# Swapping side chains on a nanobody against an anti-sigma factor antagonist

The target is an anti-sigma factor antagonist from an unclassified Prevotella, or possibly one domain of it.

Target sequence: MDFEVYQIGEQLDSFNSQEVQDGIKAIMDKGSNVVIDMTACDYISSTGLRVLLYSKKVTAAKGLNLYLVGVRDKVKDVMEVTGFNTFFESFSTMEECMEKVKE

Starting nanobody, numbered sequentially along the chain: EVQLVESGGGLVRAGGSLRLSCAASLRESFDEFFAMGWFRQDPGKEREFVAAILLILGATSYPDSVKGRFTISKDNARNAVYLQMNNLKPEDTAVYYCAVGDLSLRNIDLYPYWGQGTQVTVSS

Co-folded model of the target and the binder:
């Protein structure tokens, strides 16, 4: 199964959302499944949530998979409060993500 | 500002069906990041979540109390959502409210815009 990892820095917000969206789009344009590594990410804004939702829409439309890795702490809380955690396949570690993808 | 107009409430026998409609009036194009939801309120109780659809994904959510009996759907051409309510029970009697939330699904606190409500009464 072909997929590529896009790593999010310390935050996903209005300052970097376009760069992140463009990077994820480049992966999808190659026809690769997407793993968004949020292990380093301490903060997500409403703009960042929109990037994740839009990426989910586009990957689904292209028949591609989207996975999240390392959603934790404040970011996990935001995803749970909004209910958006139910729309994403999320793994605590990259290792767990790779094991599930093999099944 | 979003204005919401509900319709379709009424009196129905237990086991029957009703279809509620909610038309959203928007000043600009319908924002795909909106969720449209239905909540209901029994006399003397807090409003409870009934159904929601997240427009960008078309994904739906329901509590166990109505799952399999109620279906939320959207009509993008009319900026409207519907709640199909089947196999109605007396405990479904309530005022049903349509609501719009931004980046929200089940959390009532994240729904700033509400309709006036429509009464649904299910008789034994």
């Amino acid at each position: 199964m072909d997929f590529e990892v896009y790593q999010i820095g310390e935050q996903l917000d209005s300052f970097n959302s376009q760069e992140v969206q463009d990077g994820i789009k480049a992966i999808m344009d190659k026809g690769s499944n997407v793993v968004i590594d949020m292990t380093a990410c301490d903060y997500i804004s409403s703009t960042g949530l929109r990037v994740l939702l839009y990426s989910k829409k586009v990957t689904a439309a292209k028949g591609l998979n989207l996975y999240l890795v390392g959603v934790r702490d404040k970011v996990k809380d935001v995803m749970e409060v909004t209910g958006f955690n139910t729309f994403f396949e999320s793994f605590s570690t990259m290792e767990e993500c790779m094991e599930k993808v093999k099944e | 500002e979003v204005q919401l107009v509900e319709s379709g409430g009424g009196l129905v026998r237990a086991g029957g069906s009703l279809r509620l409609s909610c038309a959203a009036s928007l000043r600009e194009s319908f924002d795909e990041f909106f969720a449209m939801g239905w909540f209901r309120q029994d006399p003397g109780k807090e409003r409870e979540f009934v159904a929601a659809i997240l427009l960008i994904l078309g994904a739906t959510s329901y509590p166990d109390s109505v799952k399999g009996r109620f279906t939320i759907s959207k009509d993008n051409a009319r900026n409207a959502v519907y709640l199909q309510m089947n196999n109605l029970k007396p405990e479904d009697t309530a005022v049903y409210y349509c609501a719009v939330g931004d980046l929200s699904l089940r959390n009532i606190d994240l729904y700033p815009y509400w309709g006036q409500g429509t009464q649904v009464t299910v008789s034994s």

All structures and outcomes here are inferred from computed predictions of the interface, not measured.

## 1. What does L54F/I56F/S104T/L105T do to the starting nanobody?

The variant is predicted to bind far worse. Originally, binder Leu54 and Ile56 in CDR2 together cover target Leu53, Tyr54, Lys57, Phe84 and Phe87, while binder Leu105 in CDR3 rests on Phe87. The variant cannot be placed reliably. Bulky rings may crowd this surface, but no single swap can be blamed.

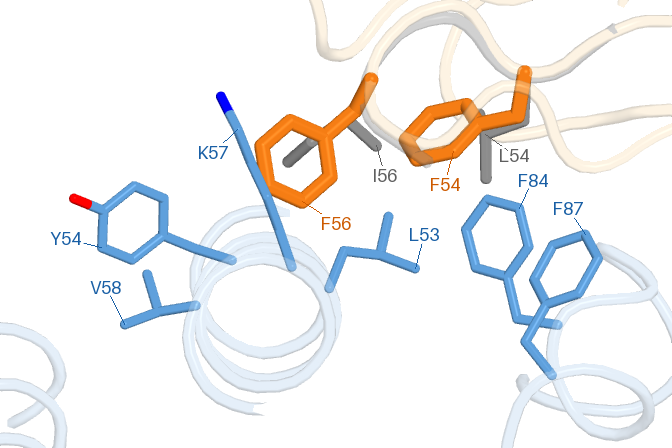
I56F and L54F overlaid on the earlier pose near target Leu53, Tyr54 and Phe87, with old side chains gray, new ones orange and target residues blue. In every panel, a dashed line is a polar contact in that particular model; the discussion ignores those that don't recur across predictions.

## 2. How does G101A/L105I fare?

It comes out ahead in the prediction and becomes the parent sequence, the base for further swaps. Binder Ile105 keeps leucine's backbone hydrogen bond to target Thr82 and its contact with Phe87, and adds Gly83, while binder Leu54 leaves target Leu53. Isoleucine's branching may fit better here. Alternatively, Ala101, which has no lasting target contact, may stiffen CDR3.

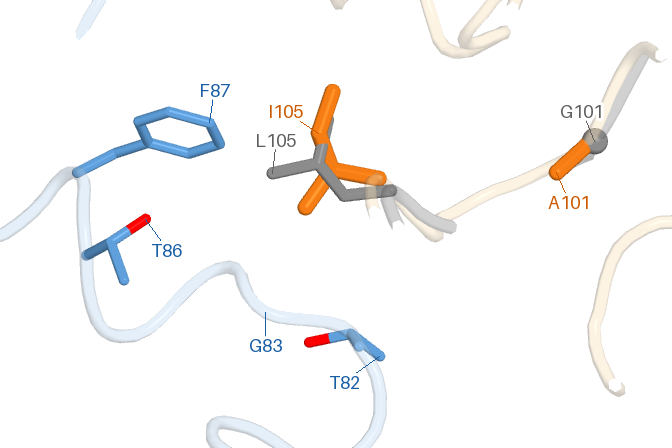
L105I and G101A with target Thr82, Gly83 and Phe87.

## 3. What happens with A59G/L110D?

Predicted binding is much worse, and the pose becomes uncertain. In the parent sequence, Ala59 touches target Phe87 and Leu110 lies against target Val81. Putting a charge beside that nonpolar valine is a plausible cost, though this trial does not separate the swaps.

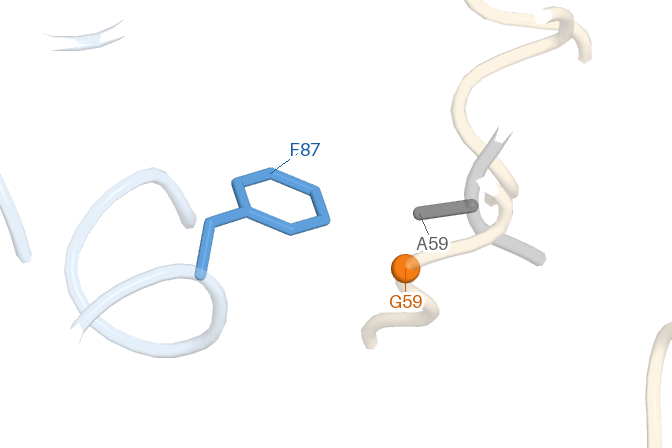
A59G beside target Phe87.

## 4. Where does F30D/A35S/G58D/A59G lead?

This variant is predicted to bind better and becomes the parent sequence. Binder Asp30 now grazes target Arg50, Gly59 only brushes target Phe87, and positions 35 and 58 still make no steady contact. Added negative charge may suit the target's basic helix, but the contacts explain little. A59G is evidently tolerable in this company, which points toward L110D in trial 3.

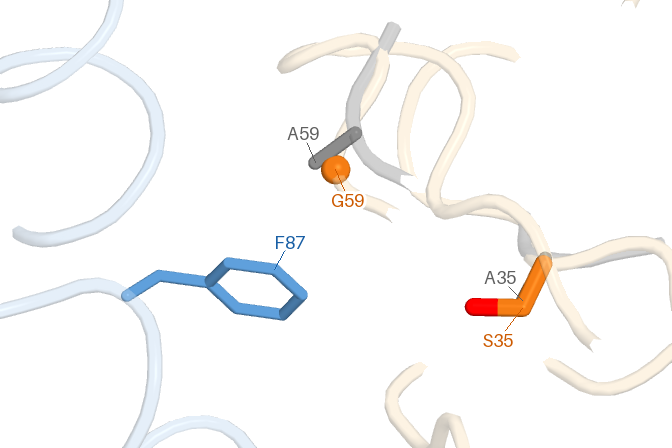
A59G and A35S with target Phe87.

## 5. What is the effect of F33W/G59V/T60I/L110M?

It falls far behind in the prediction. The binder gains packing: Trp33 reaches target Tyr54, Val59 meets Phe84 and Phe87, and Met110 settles on Val81, although Ile60 makes no stable contact. Meanwhile, binder Glu32 loses its salt bridge to target Lys57, and binder Leu54 and Ile56 leave Phe87 and Leu53, respectively. The added bulk may displace the existing fit.

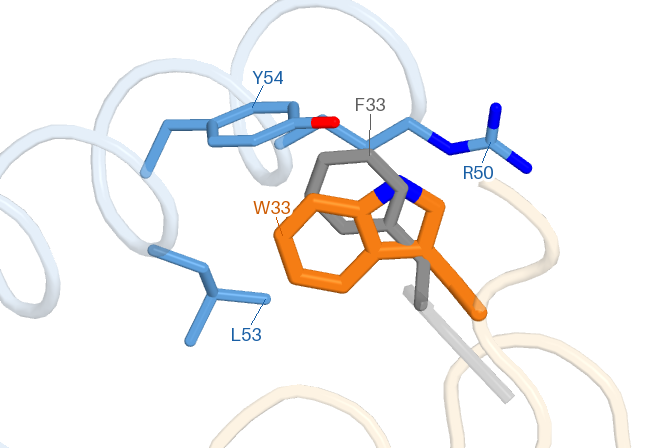
F33W with target Arg50, Leu53 and Tyr54.

## 6. How does L54F/G59D/T60R/S104F compare?

It is predicted to bind far worse. Binder Phe104 spreads over target Thr82, Gly83, Phe84 and Phe87, and binder Phe54 trades Phe84 for Leu53. Of the new charges, Asp59 meets target Phe87 and Arg60 finds no partner. Binder Ile105 loses its hydrogen bond to Thr82, and Leu103 leaves target Ser46 and Arg50, suggesting that CDR3 is pushed out of place.

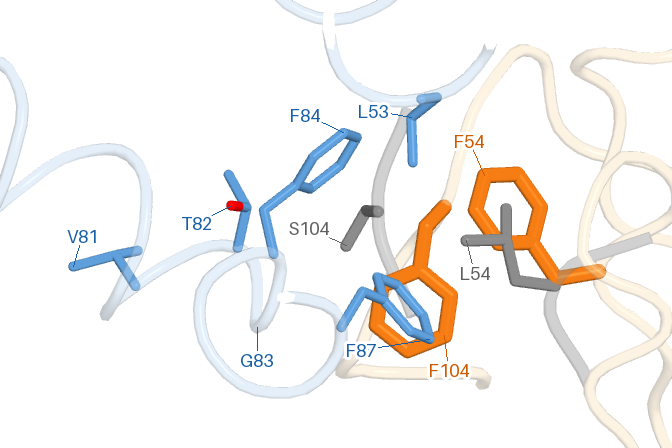
S104F and L54F with target Leu53, Thr82, Phe84 and Phe87.

## 7. What comes of F33M/D102K?

The pair comes out far behind in the prediction. Binder Met33 still lies on target Arg50 and Leu53, but Lys102 gives up aspartate's salt bridge to Arg50 and gains nothing. Binder Glu32 switches from target Lys57 to Arg50, while binder Ile56 loses Lys57 and Leu103 loses Arg50. The charge reversal, the missing ring or both may drive this rearrangement.

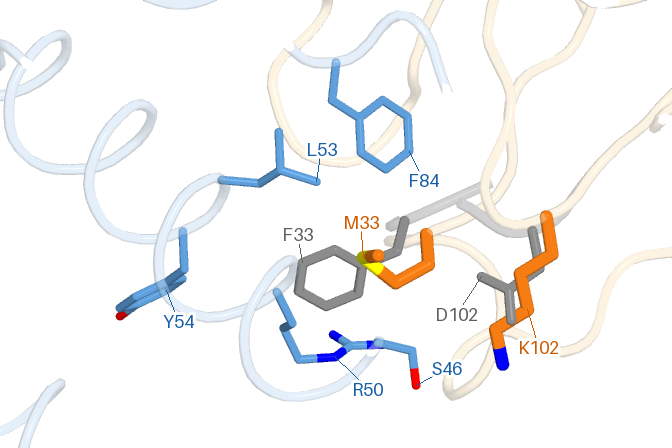
F33M and D102K with target Arg50, Leu53 and Tyr54.

## 8. What does D30M/S104P change?

The variant is predicted to bind worse. Binder Met30 lacks aspartate's light touch on target Arg50, and Pro104 only skims target Thr82. The backbone hydrogen bond to Thr82 passes from binder Ile105 to Arg106, so proline's constrained backbone may be shifting how the loop lines up.

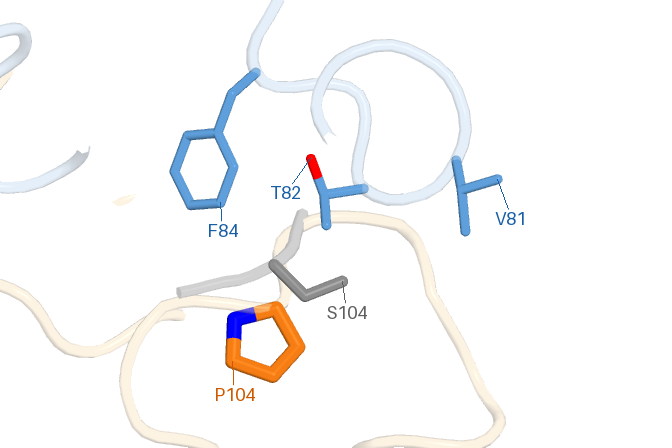
S104P with target Val81, Thr82 and Phe84.

## 9. How does L57E/D102S turn out?

It lands far behind in the prediction, with no dependable pose. Binder Leu57 normally lies against target Lys56, Lys57 and Phe87, while Asp102 pairs with target Arg50. Glutamate might seem a natural partner for lysines, but their long carbon stems and the phenyl ring may favor leucine. Removing the aspartate could also contribute.

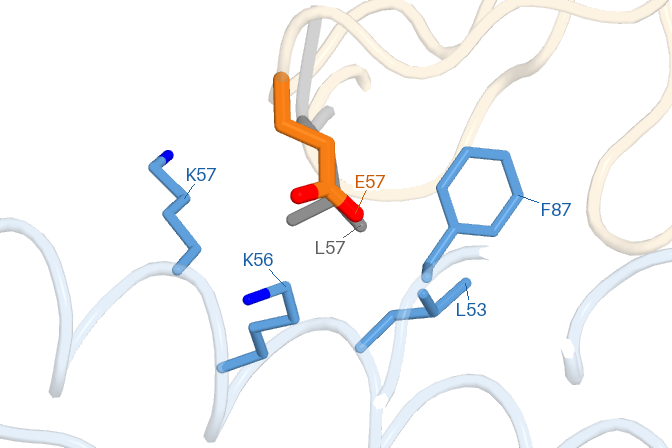
L57E with target Lys56, Lys57 and Phe87.

## 10. What about M36I/P112Q?

Predicted binding is better, and both swaps enter the parent sequence. Neither binder position touches the target consistently, before or after, so contacts do not explain the gain. An indirect effect on the shape of CDR1 or CDR3 is possible.

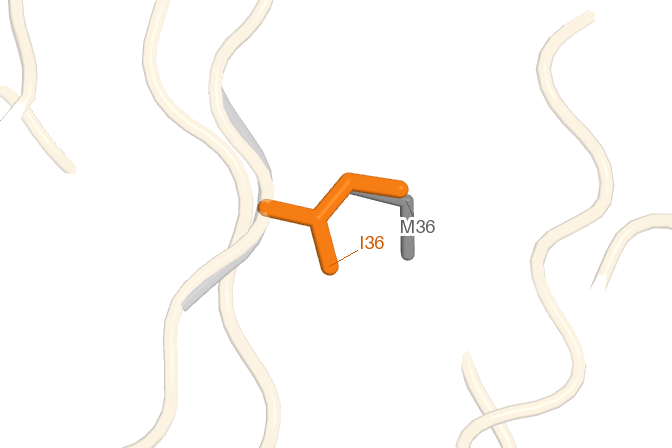
M36I, with no target residue close enough to draw.

## 11. What follows from D30Y/L54Y/D102N/I105S?

This set is predicted to bind far worse, and its placement is unclear. It removes the binder's negative charges near target Arg50, puts a larger, more polar side chain where Leu54 meets target Phe84 and Phe87, and shrinks Ile105 beside that same patch. Any of these could be costly.

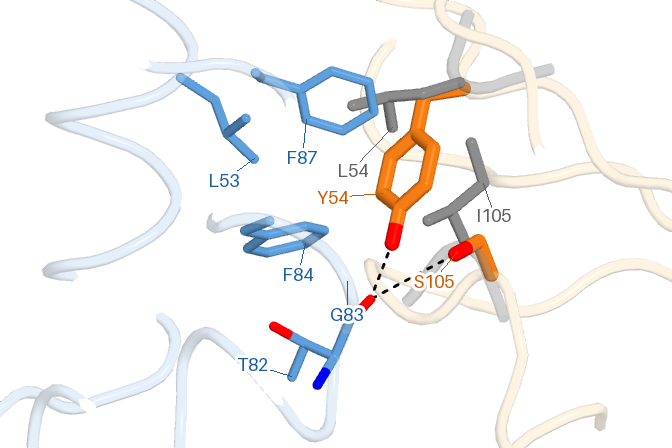
L54Y and I105S with target Thr82, Phe84 and Phe87.

## 12. How does F33W/T60S do?

It comes out behind in the prediction. Binder Trp33 covers target Arg50 and Leu53 as phenylalanine does, and Ser60 brushes target Phe87 as threonine does. These unchanged contacts leave the loss unexplained.

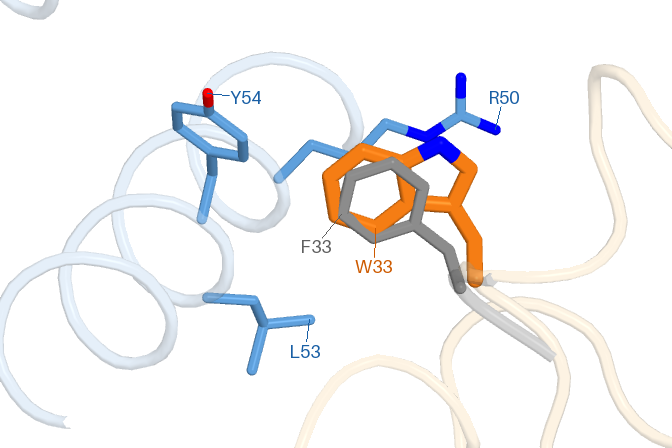
F33W beside target Arg50, Leu53 and Tyr54.

## 13. What results from L57N/L103I?

The variant is predicted to bind much worse, and no trustworthy pose emerges. Binder Asn57 is polar where leucine offers a nonpolar surface to target Lys56, Lys57 and Phe87. In the parent sequence, Leu103 nestles among target Ser46, Arg50 and Phe84, where isoleucine's different shape may fit poorly. Either swap could be responsible.

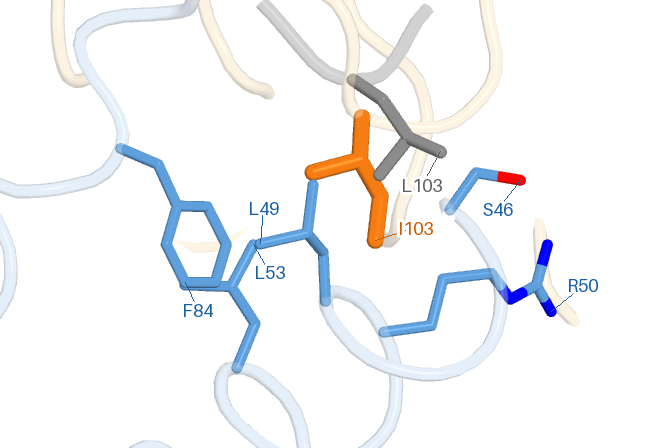
L103I with target Ser46, Arg50 and Phe84.

## 14. Where does D30F/I105L/D109E/Q112D land?

It trails the parent sequence in the prediction. Binder Leu105 keeps isoleucine's contacts with target Thr82, Gly83 and Phe87, so reaching Gly83 is not unique to isoleucine. Binder Phe30 loses the faint contact with target Arg50, Leu54 regains target Leu53, and positions 109 and 112 stay unengaged. No clear cause stands out.

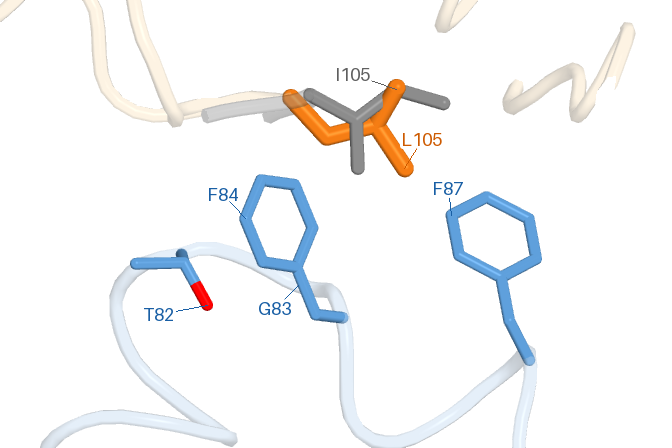
I105L with target Thr82, Gly83 and Phe87.

## 15. What does F33W/L57S/D102F/S104R do?

Predicted binding is far worse, with no reliable pose to inspect. The swaps alter binder Phe33 and Asp102, both partners of target Arg50, trim away the nonpolar side chain of Leu57, and put a long, charged residue near target Thr82 and Phe84. Several disruptions may add up.

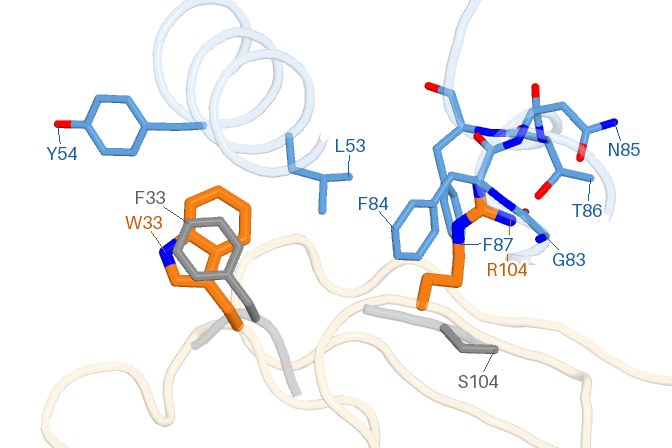
F33W and S104R overlaid on the earlier pose, with target Leu53, Tyr54, Phe84 and Phe87.

## 16. How does I56F/L103T fare?

It finishes far behind in the prediction. Binder Phe56 retains target Leu53, Tyr54 and Lys57. Binder Thr103 keeps Phe84, trades Ser46 for Leu49 and hydrogen-bonds to Arg50, while binder Leu54 slides from Phe84 to Leu53. The new hydrogen bond apparently cannot offset the altered nonpolar fit.

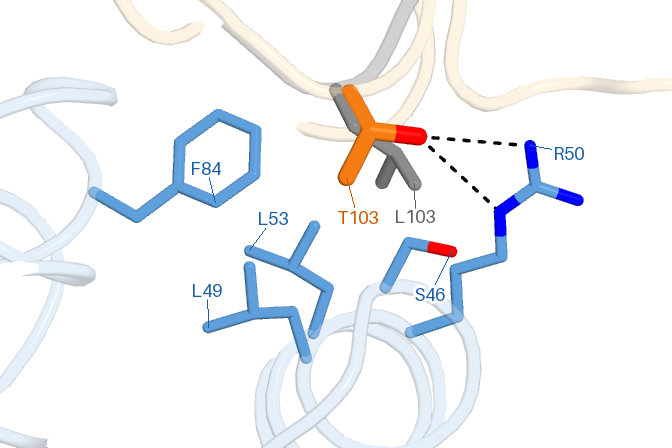
L103T with target Ser46, Leu49, Arg50 and Phe84.

## 17. What happens with D102R/S104T?

The variant comes out about level in the prediction, and the parent sequence stays. Binder Arg102 replaces the salt bridge with a like charge near target Arg50. However, binder Thr104 now presses on target Thr82 and hydrogen-bonds to its backbone, and binder Arg106 adds a backbone bond there. These gains may offset the repulsion, so the salt bridge seems dispensable in this setting.

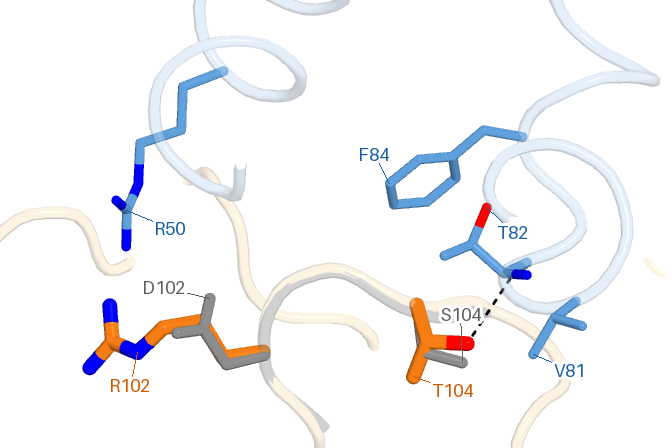
S104T and D102R with target Arg50 and Thr82.

## 18. What is the effect of F33R/S104K?

It is predicted to bind far worse and has no settled pose. Arginine replaces the binder ring that covers target Arg50 and Leu53, possibly adding repulsion while removing packing. Lysine may also sit poorly where binder Ser104 skims target Val81, Thr82 and Phe84.

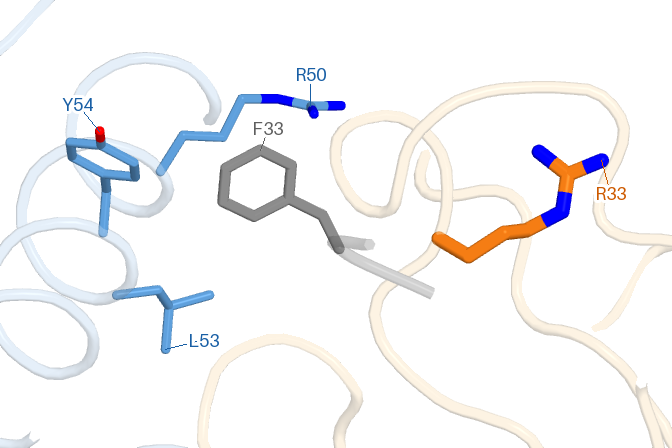
F33R overlaid on the earlier pose, with target Arg50, Leu53 and Tyr54.

## What does this target want from a binder?

The best design comes from trial 10 and is predicted to bind far better than the start, with a confidently modelled interface. It carries G101A/L105I, F30D/A35S/G58D/A59G and M36I/P112Q.

Final sequence: EVQLVESGGGLVRAGGSLRLSCAASLRESDDEFFSIGWFRQDPGKEREFVAAILLILDGTSYPDSVKGRFTISKDNARNAVYLQMNNLKPEDTAVYYCAVADLSIRNIDLYQYWGQGTQVTVSS

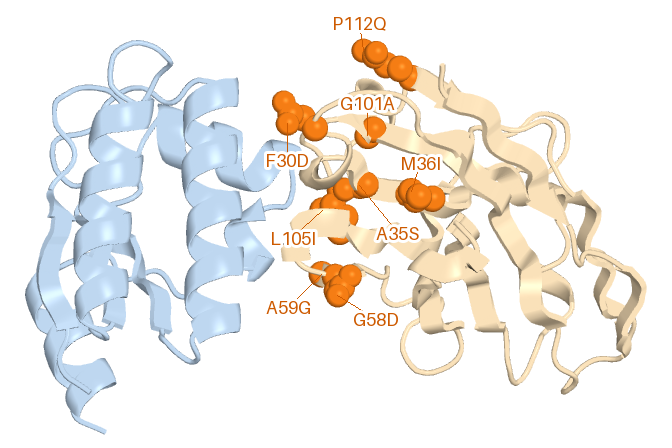
The final complex, with the target pale blue, the binder pale orange and side chains that differ from the start as orange spheres.

The predictions favor a nonpolar core of moderate size. Binder Leu54, Ile56 and Leu57 cover target Leu53, Tyr54, Lys56, Lys57, Phe84 and Phe87. Binder Phe33 supplies a ring for target Arg50 and Leu53, and Leu103 fits among target Ser46, Arg50 and Phe84. Binder Ile105 rests on target Gly83 and Phe87 while its backbone bonds to Thr82.

Around this core, they favor acidic partners for the basic helix: binder Glu32 for target Lys57, and Asp102 for target Arg50, although arginine at 102 is tolerated alongside Thr104.

They generally disfavor combinations that enlarge the core side chains, make them polar or disturb the backbone pairing with target Thr82. Positions outside the interface deserve attention too, since every predicted gain includes such a swap while largely preserving the core.